The target is a fatty acid-binding protein-like protein from Pollicipes pollicipes.

Target sequence: MEQVAPMPQLGGTYALAASHNTNACMLALGIGLLTRLVARSAQPTIAVSVVGDHWRFDQAMAARSTVREFDLGVPHRFRRAVDGKEVRSVVTRQGAVLTERAVQNGRTTEIIREFADDQLRITMRISDTELRTLRGISAK

Starting binder: SREAAIELFREAGLTYVEAEMAGVGVLLPTPPPDEPDPERAAERLRRFLAAHPEYNPTLVFRRR

Computed backbone of the complex, before any changes:
């Protein structure tokens, strides 16, 4: 499999510019969160620092901030900003795309971060690995 | 509401996971971990997200 060389500059401070297909999801878990973000003046930001395979995310929103550091491919732990619960995470990179596999209470989610031009697009879904593991367990 | 979302997931044969997306809490549908037919469960999830894109969130940040 050929790999595309990573050329874009990924570090920087990113501020929330848009949200799509988030209303029901966010309201279902954090009632009033979107309203607080929009109405309270503080724009959520993520400061991304990169040195080689070492990454640092400084996330700030309203009255909360979190920091985590990690090396690509190496499991790390961090606490969720919303409730302080611990997450185990592994982040890998393919070009300008980071794929994070995060585990909490035995459940795995996948966070995709795509860096393109001056944007950082973040999506979240159930990991393909989780779905394949379910199939494999059933077949055994 | 949370209750409405969980009921909607349940009607589709799905449960949920609580996750965080760039500091924002989200509730996501997922197949039950004890599903007897995980291949059908995965297809149910894909079909559900196609019908309910509001549970497939995207955030866009812009570099200062």

Nothing here is measured: all structures and effects on binding are model predictions.

The first mutant puts alanine in place of the binder's Glu18 and lysine in place of Leu59. Glu18 makes a backbone hydrogen bond to the target's Arg80, and Leu59 rests against target Leu16 and Ser19. It scores below the starting design, which remains the running best. Ala18 loses that bond, while Lys59 keeps its neighbors and hydrogen-bonds to Ser19. A charge beside Leu16 may be unwelcome.

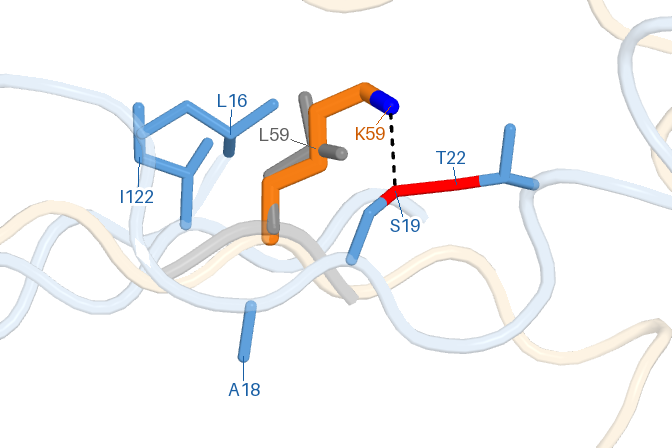
Lysine in place of Leu59 near Leu16 and Ser19, with the old side chain gray, the new one orange and target residues blue. Each close-up shows one of several predicted models, with close polar atoms joined by dashes; the text counts only contacts that most of the models share.

Next come phenylalanine in place of Gly25, which grazes target Met26, Leu29 and Val82, and aspartate in place of Thr58, which contacts target His20, Arg121 and Thr123. The mutant scores above the start and becomes the running best. Phe25 meets target Leu27, Ala28, Arg80 and Val82, and Asp58 forms a salt bridge with Arg121. Either added interaction could be responsible.

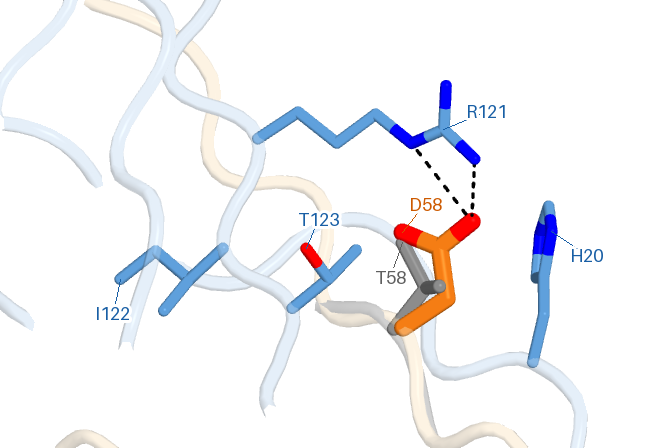
Aspartate in place of Thr58, with target His20, Arg121 and Thr123.

Phenylalanine in place of Val17 is paired with glutamine in place of Val24; the valines touch target Arg107 and Met26, respectively. This scores far below the running best. Phe17 additionally reaches target Thr109 and Ile126, and Gln24 reaches Leu34. A polar amide probably suits the greasy Met26 and Leu34 poorly, though the new ring may share the blame.

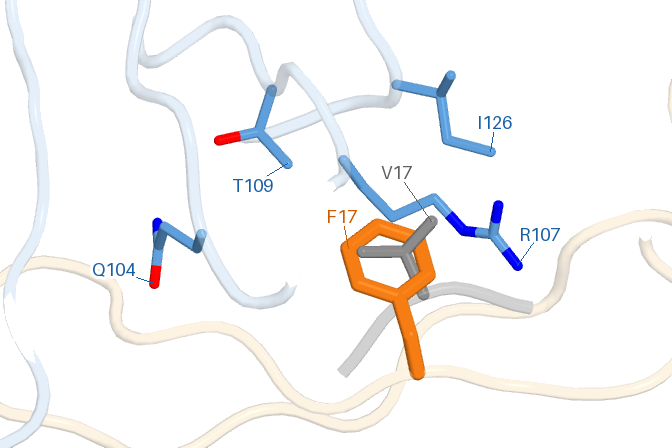
Phenylalanine in place of Val17, with target Arg107, Thr109 and Ile126.

Another mutant has aspartate in place of Ala22, loosely near target Gln59 and Ile122, and alanine in place of Leu28, which covers target Met124, Arg125 and Ile126. It scores far below the running best. Asp22 gains a hydrogen bond to Gln59 and a salt bridge with target Arg113, but Ala28 only skims Met124. Lost hydrophobic cover plausibly outweighs the polar gains.

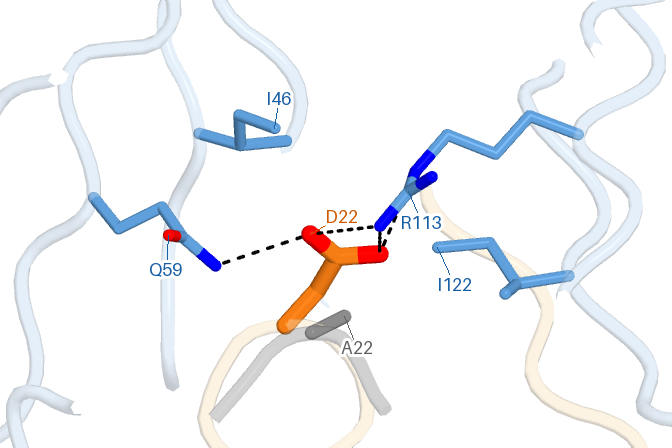
Aspartate in place of Ala22, with target Gln59, Arg113 and Ile122.

Glutamine goes in place of Ala19, which sits against target Met124, and histidine in place of Pro57, which brushes target His20 to Thr22. The result scores far below the running best. The model cannot place this binder reliably, so no new contacts can be read; crowding near Met124 is one possibility.

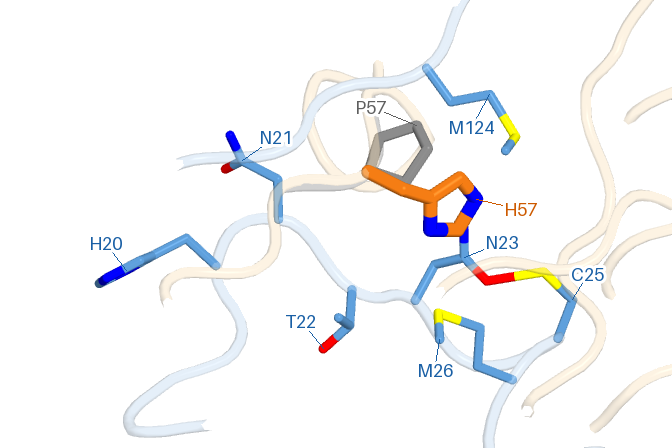
Histidine in place of Pro57, with target His20, Thr22 and Met124.

Now glutamate stands in place of Leu28 and serine in place of Thr30, both original residues touching target Ile126. The pair scores far below the running best. The binder shifts, with Glu28 hydrogen-bonding to the target backbone from Asn21 to Asn23 and Ser30 hardly engaged. As with alanine at 28, losing leucine's nonpolar surface is a likely cost.

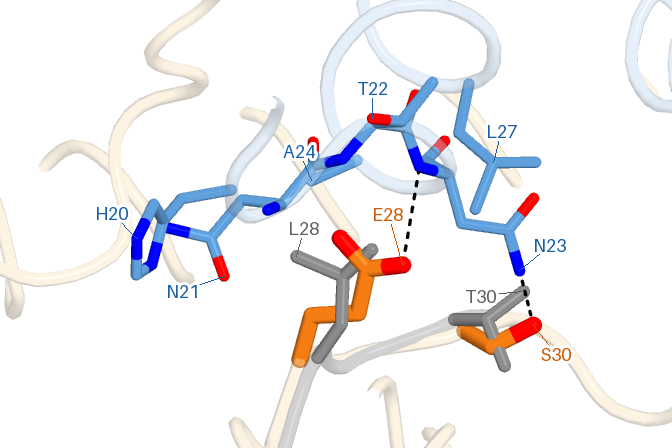
Glutamate in place of Leu28 and serine in place of Thr30 near target Asn21 and Leu27, with the old binder overlaid on the new pose.

The following mutant carries phenylalanine in place of Val24, which touches only target Met26, and proline in place of Phe25, which spans target Leu27, Ala28, Arg80 and Val82. It scores above the running best, and both substitutions are kept. Phe24 nestles among target Leu16, Met26, Leu29, Leu34, Pro44 and Met61, while Pro25 contacts Leu29 and Val82. Filling this hydrophobic pocket is the likeliest benefit, although neither change is tested alone.

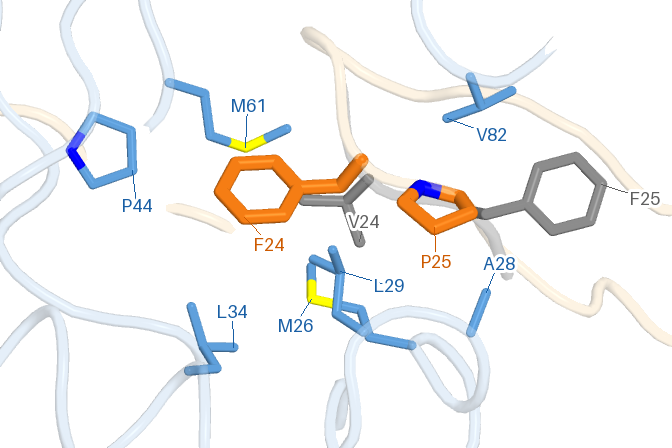
Phenylalanine in place of Val24 and proline in place of Phe25, with target Met26, Leu29, Leu34 and Val82.

Lysine in place of Glu54, lightly touching target Asn21 and Ala24, accompanies tyrosine in place of Arg63. That arginine hydrogen-bonds to the backbone of target Gln9, Gly11 and Asp118 and lies against Tyr14. This mutant scores far below the running best. The pose moves, Lys54 stays peripheral, and Tyr63 retains only Tyr14, suggesting that the lost hydrogen bonds anchor this end.

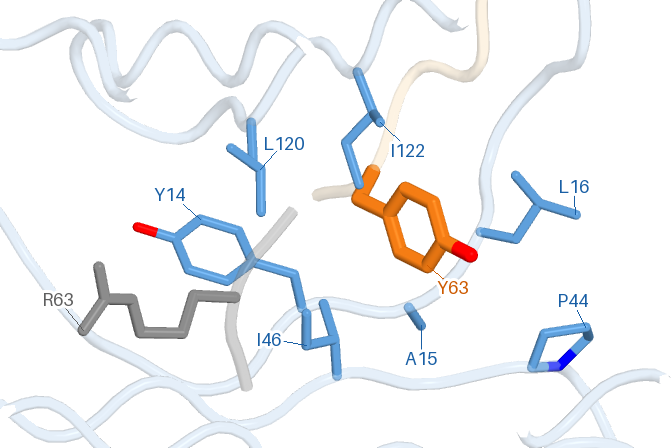
Tyrosine in place of Arg63 near target Tyr14, with the old binder overlaid on the new pose.

Then isoleucine is tried in place of Pro57, marginally in contact, with methionine in place of Asp58, the partner of target Arg121. Together they score far below the running best. Ile57 gains a backbone bond to target Met124, while Met58 loses the salt bridge and its contact with target Thr123. Removing proline's rigidity may matter, but the contacts leave the cause open.

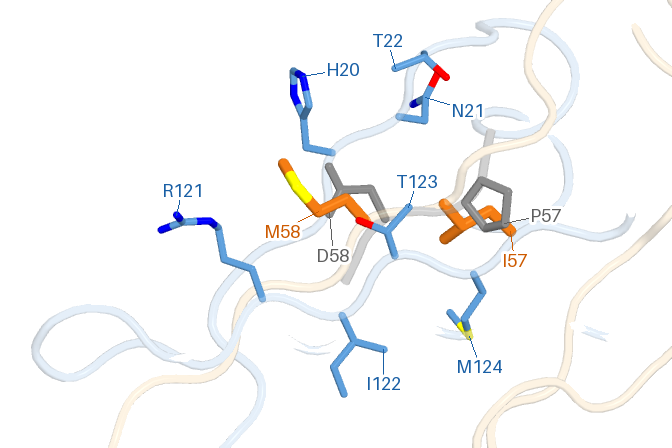
Isoleucine in place of Pro57 and methionine in place of Asp58, with target Arg121 and Met124.

In a binder loop, valine goes in place of Pro33, beside target Arg107, and asparagine in place of Glu35, which grazes target Leu134 and Arg135. The mutant scores level with the running best and is not adopted. Val33 touches Leu134 instead, and Asn35 has no lasting partner, so this loop seems tolerant.

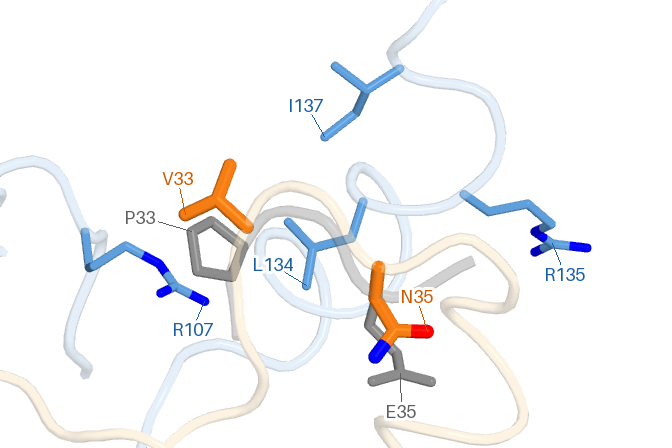
Valine in place of Pro33 and asparagine in place of Glu35, with target Arg107 and Leu134.

Glutamine in place of Asp58, salt-bridged to target Arg121, comes with lysine in place of Arg63, bonded to target Gln9, Gly11 and Asp118. This scores about even with the running best, which stays. Lys63 reproduces arginine's contacts, and Gln58 keeps its neighbors without the salt bridge, implying that the charge at 58 is dispensable.

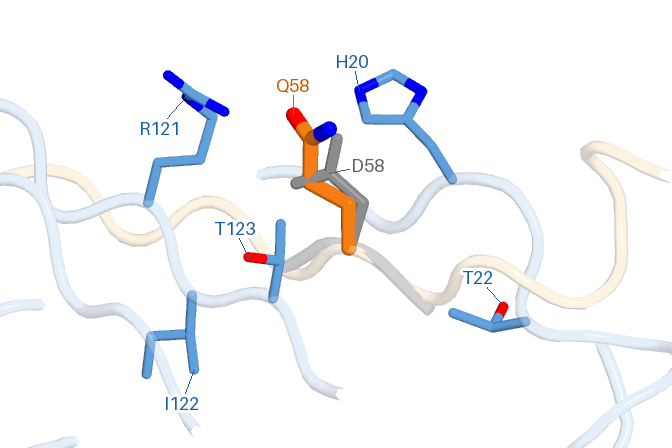
Glutamine in place of Asp58, with target His20, Arg121 and Thr123.

Serine is placed at two sites: in place of Ala42, against target Leu131, and in place of Phe61, surrounded by target Tyr14, Ala15, Leu16, Thr45, Ile46 and Ile122. The mutant scores far below the running best. No dependable binding pose emerges, probably because serine leaves phenylalanine's hydrophobic pocket empty.

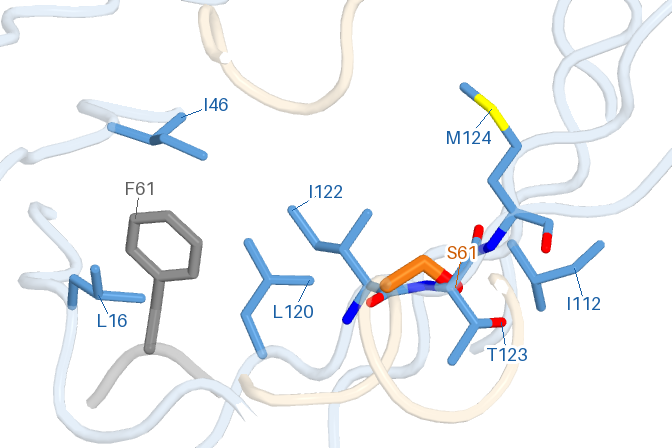
Serine in place of Phe61 near target Leu16, Ile46 and Ile122, overlaid on the earlier pose.

Next are glutamine in place of Glu35, at the fringe of target Leu134, and leucine in place of Phe61, in that same pocket. The design scores below the running best. Gln35 settles against Leu134, while Leu61 keeps most partners but misses target Thr45 and Ile46. Leucine apparently fills the space less fully than the ring.

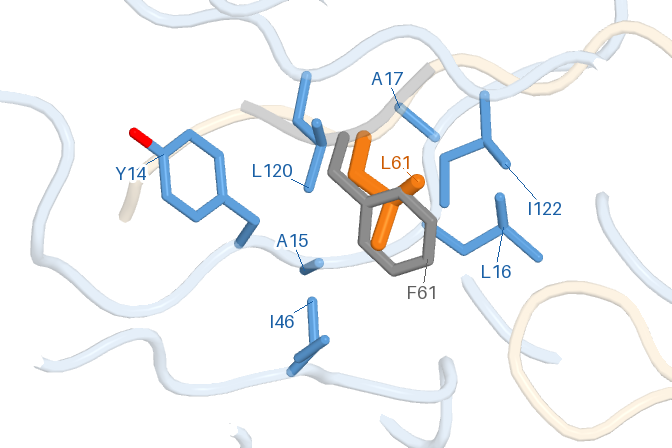
Leucine in place of Phe61, with target Tyr14, Leu16, Ile46 and Ile122.

Alanine in place of the pocket-filling Phe61 is combined with asparagine in place of Arg62, which bonds to target Ala15's backbone and touches Gln119. This scores far below the running best. The binder's placement becomes uncertain, as with serine at 61, again pointing to an emptied pocket.

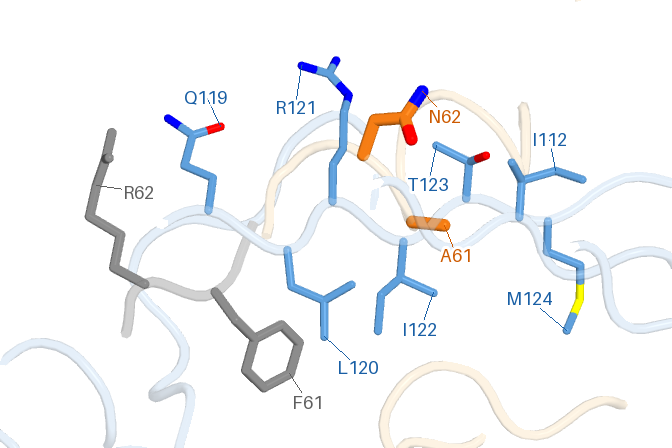
Alanine in place of Phe61 and asparagine in place of Arg62 near target Gln119 and Ile122, overlaid on the earlier pose.

Another mutant puts tryptophan in place of Glu20 and leucine in place of Ala41. Glu20 lies along target Arg80 and hydrogen-bonds to the backbone of Ala81 and Val82, whereas Ala41 grazes target Leu134. It scores far below the running best. Trp20 keeps Arg80 but loses both bonds, and Leu41 finds no stable partner. This loop likely favors a hydrogen-bond acceptor over bulk.

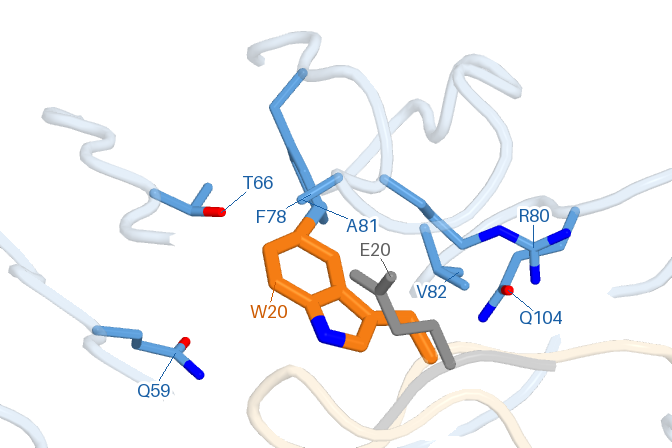
Tryptophan in place of Glu20, with target Arg80, Ala81 and Val82.

Threonine goes in place of Asn56, faintly touching target His20 and Asn21, and serine in place of Val60, which pairs with the backbone of target Ala17 and Ala18 and touches Gln119. The mutant scores above the running best and replaces it. Ser60 keeps the pairing but drops Gln119, Thr56 stays marginal, and the binder's Pro57 now meets target Met124. These small changes do not clearly explain the gain.

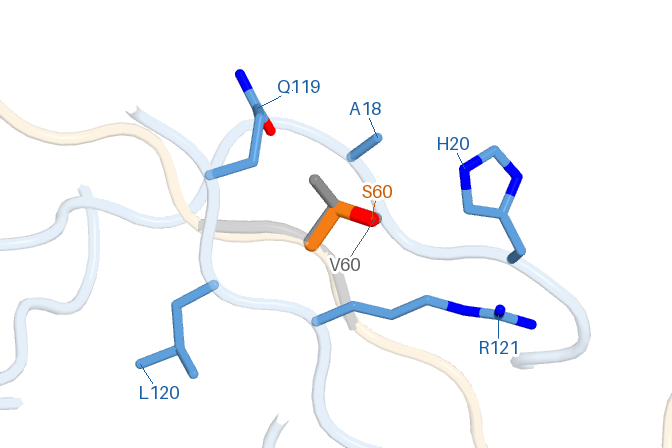
Serine in place of Val60, with target Ala18 and Gln119.

Glutamate in place of Arg2, which has no steady hold on the target, joins methionine in place of Phe61, lodged among target Tyr14, Leu16, Ile46 and Ile122. The pair scores far below the running best. Glu2 remains unengaged, and Met61 keeps every neighbor while adding target Thr45 and Leu120. Contacts do not account for the drop; methionine's flexibility or the charge reversal may contribute.

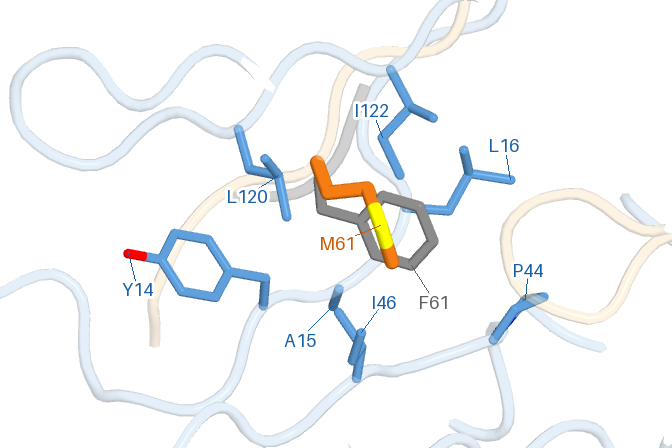
Methionine in place of Phe61, with target Tyr14, Leu16, Leu120 and Ile122.

The overall best carries Phe24, Pro25, Thr56, Asp58 and Ser60, and scores far above the start with a confidently predicted interface.

Final binder: SREAAIELFREAGLTYVEAEMAGFPVLLPTPPPDEPDPERAAERLRRFLAAHPEYTPDLSFRRR

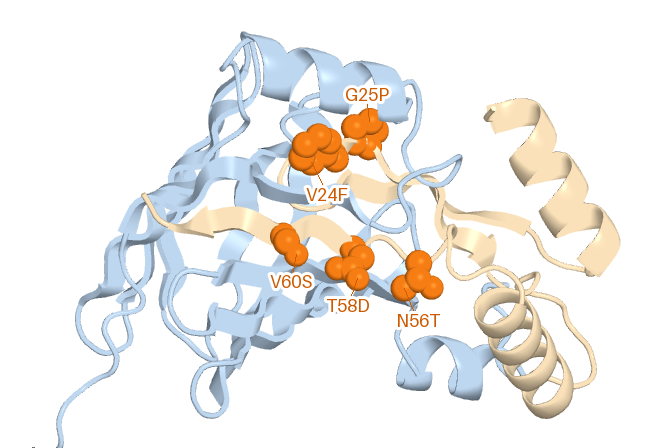
The final complex, with the target pale blue, the binder pale orange and side chains that differ from the start as orange spheres.

The predictions favor a binder strand, residues 58 to 64, that pairs with the target's backbone along Thr13 to His20 and Asp118 to Ile122. They also favor phenylalanine at binder positions 61 and 24, filling the hydrophobic pockets around target Ile46 and Met26, and leucine at 28 over target Met124 and Ile126. Among the binder's polar positions, glutamate suits 20, arginine or lysine suits 63, and aspartate or glutamine suits 58, while the loop at 33 and 35 appears forgiving.

Since substitutions come in pairs, individual effects remain inferences. The models argue against shrinking Phe61 or Leu28, putting polar or charged groups at binder positions 24, 28 or 59, replacing Pro57, and trading the hydrogen bonds at 20 and 63 for aromatic bulk.